Scientist: The target is the head-to-tail stopper protein: MARRDRLARWWRHKVTVQRHKGEGAYGPVFETAVPVMAAIDDKARMVRNADGVEVVSSTTVAMPATTPYIPVGSLLTLPPQYGEREARVIACTVADGGTDADHLQVNLE

The starting design is a 92-residue minibinder: SIYKRVKELDKELKEFAKKLGISEKVIEKILEKFREGAKKLAGLSPAGFYYIYLVNKILKKAGYSDKIIKAVLNKQFDFFMEIADIAEALNQ

A model of the two together, with the target as the first chain:
Amino acid sequence: MARRDRLARWWRHKVTVQRHKGEGAYGPVFETAVPVMAAIDDKARMVRNADGVEVVSSTTVAMPATTPYIPVGSLLTLPPQYGEREARVIACTVADGGTDADHLQVNLE
Amino acid sequence: SIYKRVKELDKELKEFAKKLGISEKVIEKILEKFREGAKKLAGLSPAGFYYIYLVNKILKKAGYSDKIIKAVLNKQFDFFMEIADIAEALNQ
Repeated sequence: MARRDRLARWWRHKVTVQRHKGEGAYGPVFETAVPVMAAIDDKARMVRNADGVEVVSSTTVAMPATTPYIPVGSLLTLPPQYGEREARVIACTVADGGTDADHLQVNLE
Repeated sequence: SIYKRVKELDKELKEFAKKLGISEKVIEKILEKFREGAKKLAGLSPAGFYYIYLVNKILKKAGYSDKIIKAVLNKQFDFFMEIADIAEALNQ
């Protein structure tokens, strides 16, 4: 029955995602920037990074469950109300419990 | 008033979990996560939904069936949506 995203009312902020593609001659190479409607919580949190180490994350960004995975090292650009801040993804969690609460979450530096 | 409703929903989730046969020790753990998430949603923070993912992990580690786990997670989600509705109404 739940064919609609019941979390859609929280996807109110437009972020730009550039997924880490690899390393080139001049540093990291990113995929083409794509917009994603997201929920932003700009409050510092302790998170566990890709190496398993607890670090402080400046911002949590939640996105629809249909959002393609966002690798660590990817770049997110926040909207003007957050100063258009660019930040690297330090963790990506796929919340896949098989319920209407499913979503993709990233933590930013 | 939102505080009163959160207390009522906490009690409802507890009784729902008891009826599913979830142990008292595990119920205490999931209610702790429910309260943490409810606090976030009462403040209109979408970070509260992460606590449903944490309850999923607790129930899986405890060995409950997917059917039982989904029932609890869906109940928690519905309660979080109600809390968010109240919080939005109060925020104008």

Where does it sit?

Colleague: Mainly through helices 3 and 4, it covers a target helix bearing Arg9 and Trp10, strands bearing Asp41, Thr93 and Gln105, and loops around Arg6 and Thr99. All structures and binding effects here are computed estimates that experiments would have to confirm.

Scientist: The first step is M81H, in helix 4, where the binder's methionine grazes target Arg6, Arg9 and Trp10. Is it a help, a hindrance, or neither for binding?

Colleague: A predicted hindrance. The variant has no reliable placement on the target, so contacts cannot tell us why.

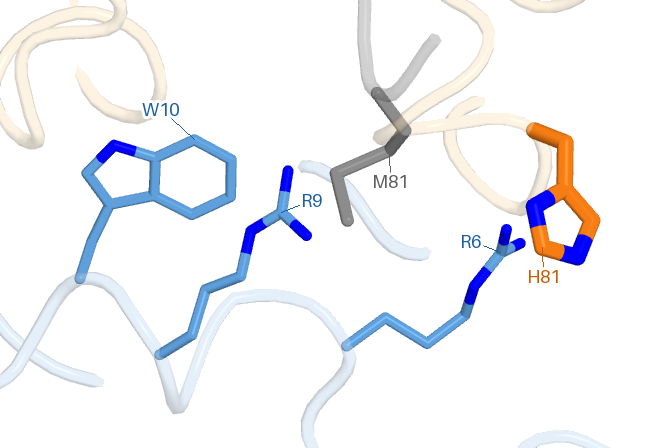
M81H overlaid on the earlier pose near target Arg6, Arg9 and Trp10, with the old side chain gray, the new one orange and target residues blue. Dashes in these pictures mark polar contacts in a single prediction; the discussion ignores those that don't recur across predictions.

Scientist: Binder Lys70, also in helix 4, brushes target Gly98. Is binding enhanced by K70Q?

Colleague: No, essentially unaltered in the prediction. Glutamine hydrogen-bonds to the backbone of target Gly97, but that may only replace a bond to water.

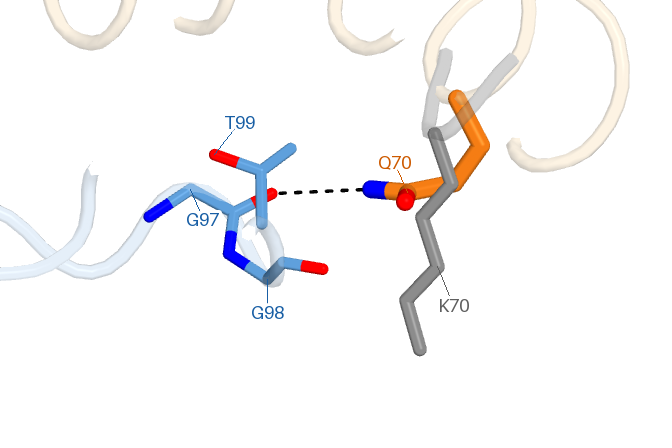
K70Q beside target Gly97, Gly98 and Thr99.

Scientist: Does K70R, replacing that same lysine, strengthen or weaken the complex?

Colleague: It is predicted to do neither. Arginine only skims target Gly98 and Thr99, suggesting that this position contributes little. Lysine stays.

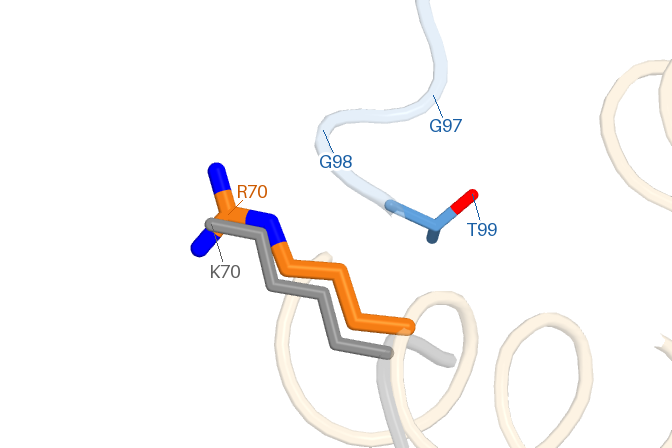
K70R beside target Gly97, Gly98 and Thr99.

Scientist: Back to binder Met81, lightly touching target Arg6, Arg9 and Trp10. What is your verdict on M81N?

Colleague: Neither help nor hindrance, as modelled. Asparagine hydrogen-bonds to target Arg9, perhaps making up for the methionine's light contacts. The starting design remains the running best.

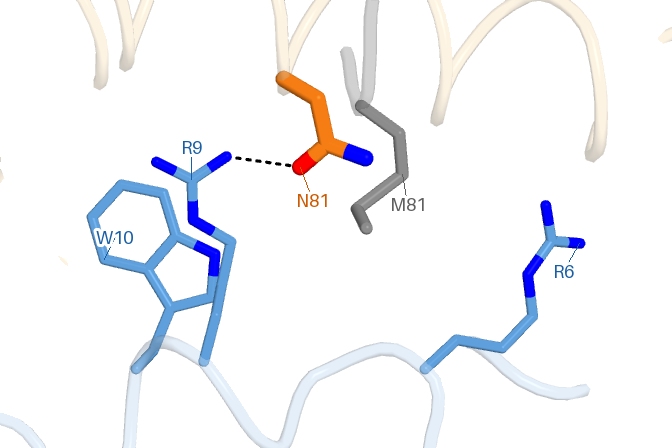
M81N with target Arg6, Arg9 and Trp10.

Scientist: Binder Phe77, in helix 4, rests against target Arg6, Leu7, Asp100 and Ala101. Does F77L enhance binding?

Colleague: Yes, predicted binding is enhanced, and this becomes the running best. Leucine gives up target Leu7 but keeps the rest, while binder Tyr53 gains contact with target Asp96, and binder Asn56 with target Gly97. The smaller side chain may let that loop settle closer.

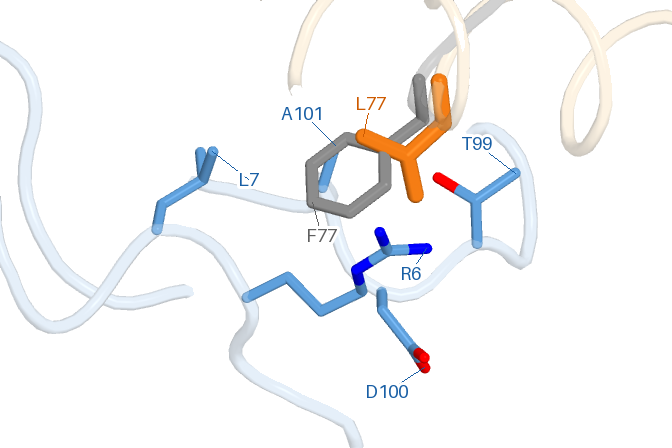
F77L among target Arg6, Leu7, Asp100 and Ala101.

Scientist: With F77L carried forward, does A84Q strengthen or weaken the complex? That helix 4 alanine lies against target Trp10.

Colleague: It weakens the modelled complex greatly. No dependable binding arrangement emerges, so I can only infer that glutamine is too large for the space beside the tryptophan.

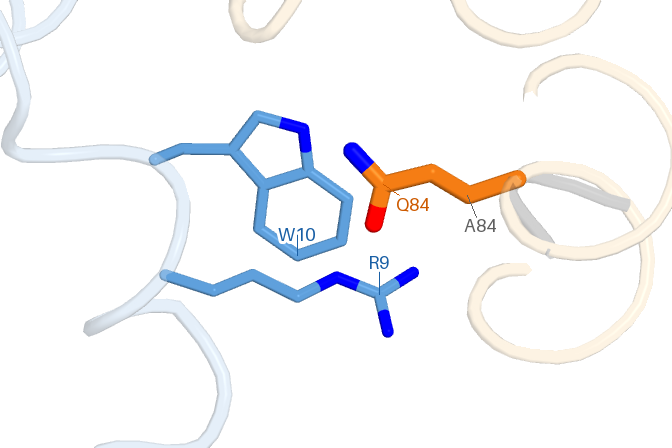
A84Q overlaid on the earlier pose, with target Arg9 and Trp10.

Scientist: Further along helix 4, binder Glu88 hydrogen-bonds to target Trp10. Is E88D a help or a hindrance?

Colleague: A hindrance to predicted binding. Aspartate makes no lasting target contact, and binder Met81 loses its packing against target Trp10. In this design, the shorter acid seems unable to reach a partner.

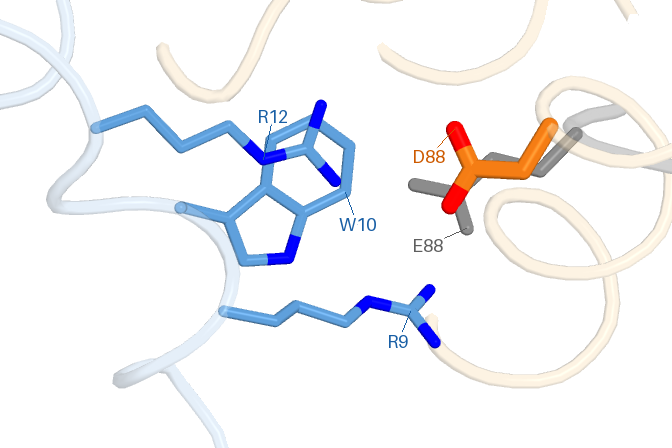
E88D near target Arg9, Trp10 and Arg12.

Scientist: In helix 3, binder Ala47 touches target Asp41. Is binding enhanced by A47I?

Colleague: Yes, greatly enhanced in the prediction, so the mutation joins F77L in the running best. Isoleucine keeps the contact with target Asp41 and reaches target Thr60. Its branched hydrocarbon probably fills space over the strands that alanine leaves empty.

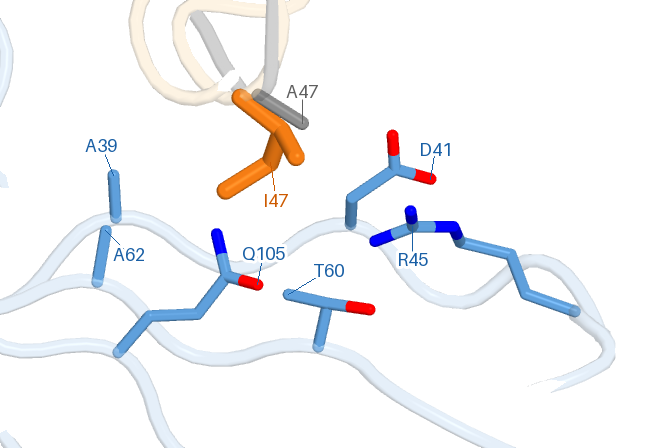
A47I with target Asp41, Thr60 and neighboring strand residues.

Scientist: Binder Asn56, in the same helix, sits against target Gly97. Does N56F strengthen or weaken the complex?

Colleague: It is expected to weaken it. Phenylalanine still meets that glycine, but binder Tyr53 loses target Thr93, and binder Lys70 loses target Gly98. The ring may push nearby surfaces apart.

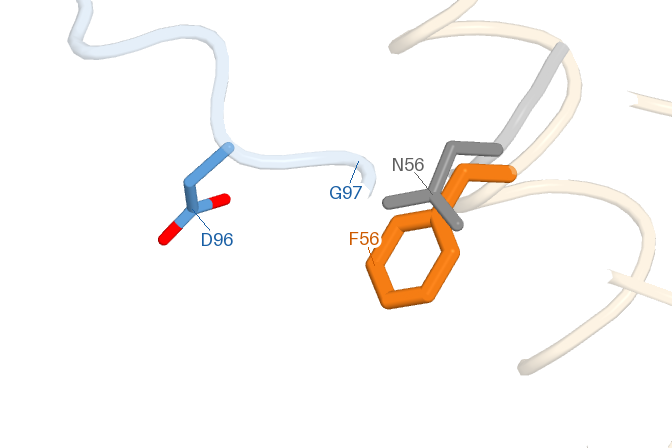
N56F beside target Asp96 and Gly97.

Scientist: Binder Lys40, in helix 2, has only a glancing contact with target Asp41. What is your verdict on K40L?

Colleague: A predicted help, and it is carried forward with F77L and A47I. Leucine merely brushes target Asp41 and Arg45, so packing explains little. In the starting design the lysine lies near target Lys43 and Arg45, so removing its positive charge plausibly relieves repulsion.

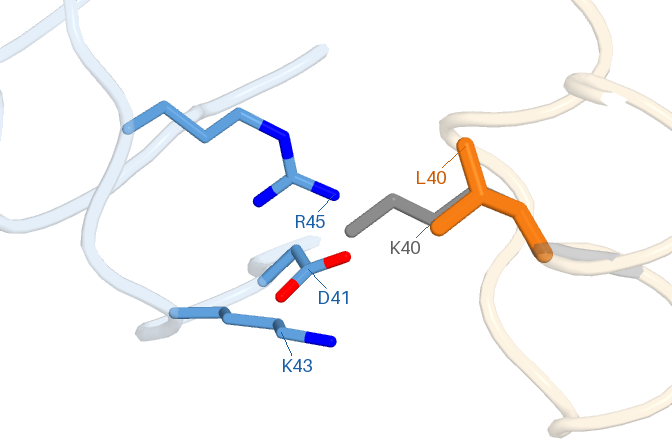
K40L near target Asp41, Lys43 and Arg45.

Scientist: Binder Tyr50, in helix 3, spreads across target Thr93, Ala95, His103 and Gln105. Does Y50E enhance binding?

Colleague: No, computed binding is diminished. Glutamate retains only target Gln105, to which it also hydrogen-bonds. That bond apparently cannot replace the ring's broad coverage.

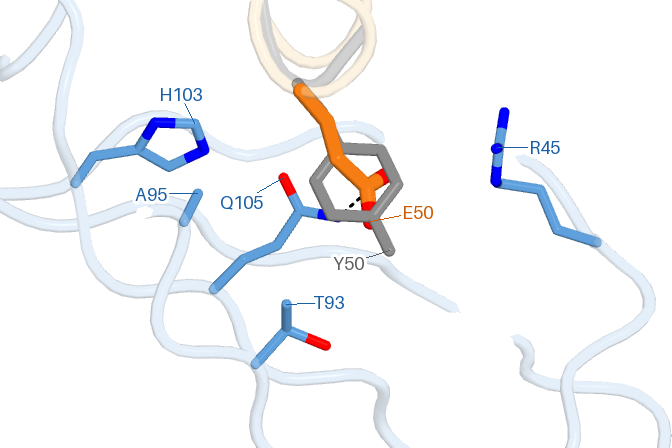
Y50E with target Thr93, Ala95, His103 and Gln105.

Scientist: In the running best, binder Glu88 now has a salt bridge to target Arg12 as well as its bond to target Trp10. Does E88D strengthen or weaken this complex?

Colleague: It does neither in this prediction, so glutamate stays. Aspartate trades those contacts for a salt bridge to target Arg9. Finding a substitute partner may be why the same mutation is tolerated here but costly in the earlier design.

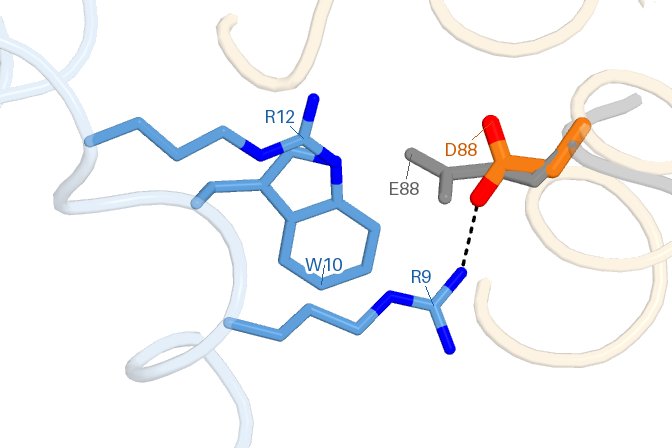
E88D in the updated design, near target Arg9, Trp10 and Arg12.

Scientist: Binder Leu73, in helix 4, nestles against target Gly97 and Thr99. Is L73A a help, a hindrance, or neither?

Colleague: A large hindrance, as modelled. Alanine keeps only target Thr99. Binder Tyr50, Tyr53 and Asn56 lose target Ala95, Asp96 and Gly97 respectively, although binder Pro46 and Ile52 pick up target Ala39 and Ala101. Leucine's bulk probably keeps the binder seated along this loop.

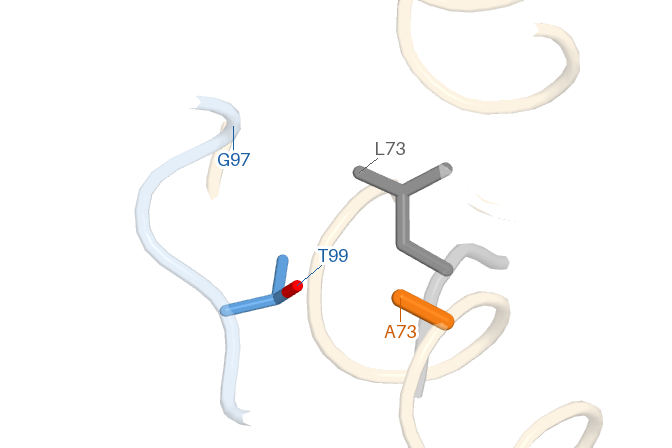
L73A beside target Gly97 and Thr99.

Scientist: E88Y replaces the glutamate linked to target Trp10 and Arg12. Is binding enhanced?

Colleague: No, predicted binding is sharply diminished. Tyrosine just grazes target Arg12, and binder Tyr50 loses target Thr93, though binder Pro46 gains target Ala39. Unlike either acid, tyrosine cannot form a salt bridge, which likely contributes to the loss.

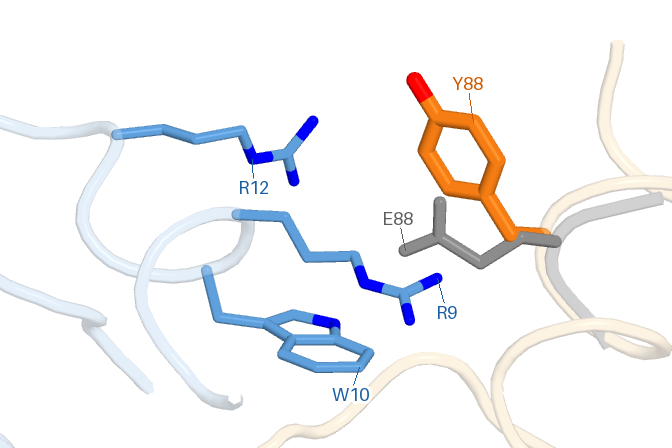
E88Y near target Arg9, Trp10 and Arg12.

Scientist: Y50L replaces the ring covering target Thr93, Ala95, His103 and Gln105. Does that strengthen or weaken the complex?

Colleague: It weakens the computed complex severely. Leucine reaches only target Gln105. Taken with the glutamate result, this suggests that the patch needs a broad, long side chain, and that being hydrophobic is not enough.

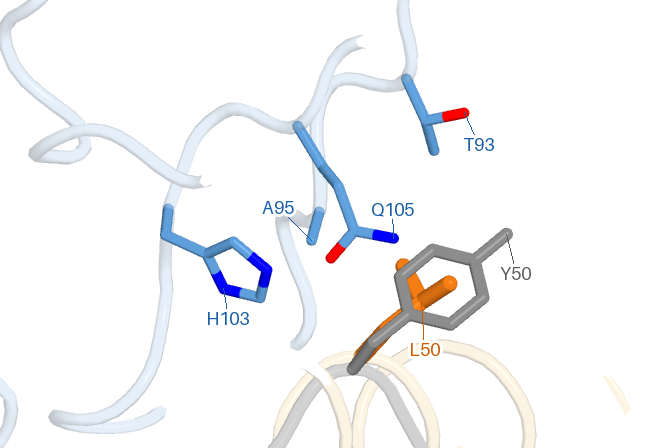
Y50L with target Thr93, Ala95, His103 and Gln105.

Scientist: Binder Ser45, in the loop before helix 3, hydrogen-bonds to target Asp41. Your verdict on S45Q?

Colleague: A predicted hindrance. The bond gives way to a faint touch, and binder Tyr50 loses target Thr93. Glutamine can donate hydrogen bonds too, but is probably too long for this geometry.

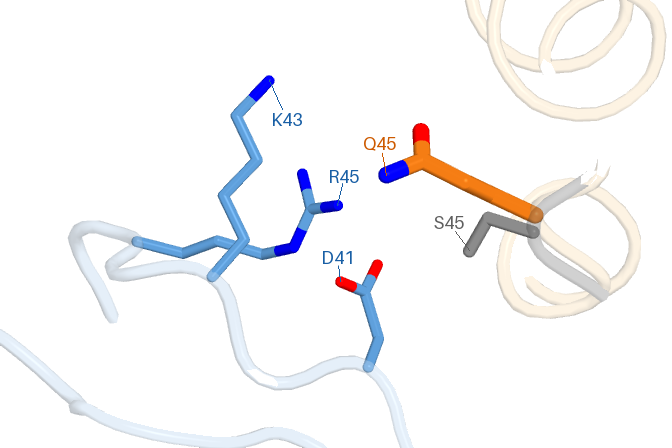
S45Q near target Asp41, Lys43 and Arg45.

Scientist: Binder Phe49, in helix 3, presses against target Leu7 and Trp10. Does F49Y enhance binding?

Colleague: No, it is greatly diminished in the prediction. Tyrosine keeps those contacts and binder Pro46 gains target Ala39, but binder Tyr50 loses target Ala95, and binder Met81 loses target Trp10. The added hydroxyl may be costly to bury in this nonpolar spot and may displace its neighbors.

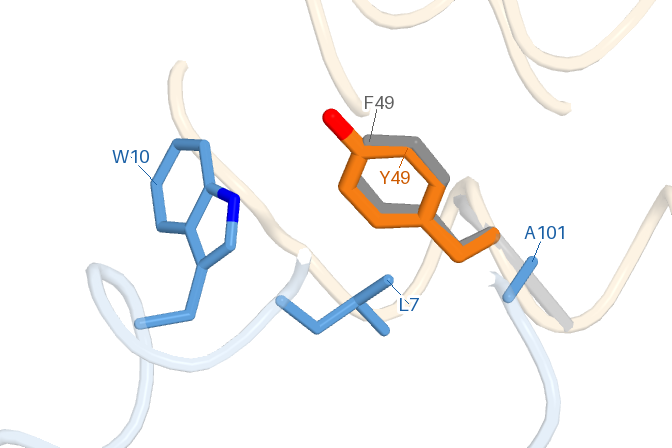
F49Y among target Leu7, Trp10 and Ala101.

Scientist: Binder Asp85, in helix 4, forms a salt bridge with target Arg9. Does D85W strengthen or weaken the complex?

Colleague: It is predicted to weaken it greatly. The new ring lies against target Trp10, and binder Pro46 gains target Ala39, but the salt bridge is gone. The charge pair seems worth more than the added packing.

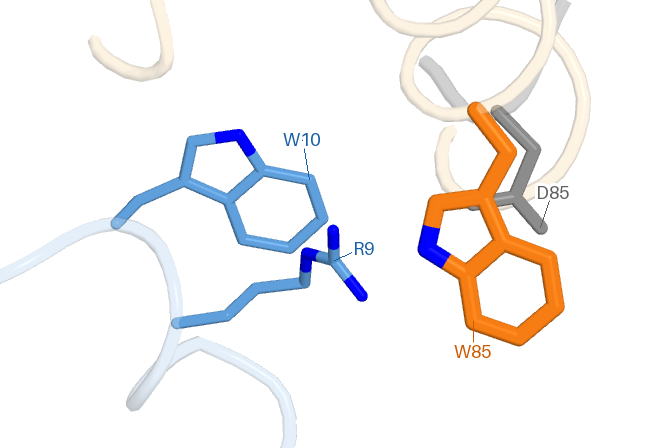
D85W beside target Arg9 and Trp10.

Scientist: Which design is best overall?

Colleague: The one combining K40L, A47I and F77L. It is predicted to bind far better than the start, with a confidently modelled interface.

Its sequence is: SIYKRVKELDKELKEFAKKLGISEKVIEKILEKFREGAKLLAGLSPIGFYYIYLVNKILKKAGYSDKIIKAVLNKQLDFFMEIADIAEALNQ

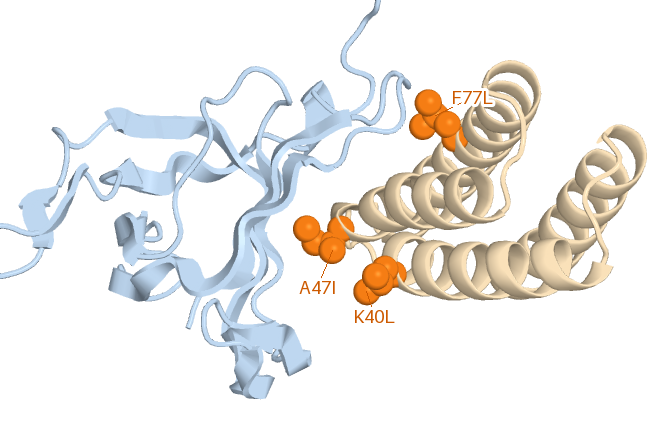
The whole final complex, with the target pale blue, the binder pale orange and the side chains changed by K40L, A47I and F77L as orange spheres.

Scientist: So what does this target want from a binder?

Colleague: The predictions favor closely fitted packing from helices 3 and 4. Over the target's strands, that means a branched hydrophobic residue at binder position 47 and a broad aromatic ring at 50, alongside binder Tyr53. Against the target loop around Thr99, they favor leucines at binder positions 73 and 77. Around target Trp10, they favor phenylalanine at binder position 49 and a small alanine at 84.

The favored polar contacts pair binder Ser45 with target Asp41, binder Asn56 with the backbone of target Asp96, and binder Asp78, Asp85 and Glu88 with target Arg6, Arg9 and Arg12 respectively. Binder position 70 appears tolerant of other long polar side chains.

On the binder, the predictions argue against a positive charge at 40, longer or bulkier residues at 45, 56 and 84, a hydroxyl at 49, histidine at 81, trimming 50 or 73, and exchanging the acids at 85 or 88 for aromatic rings.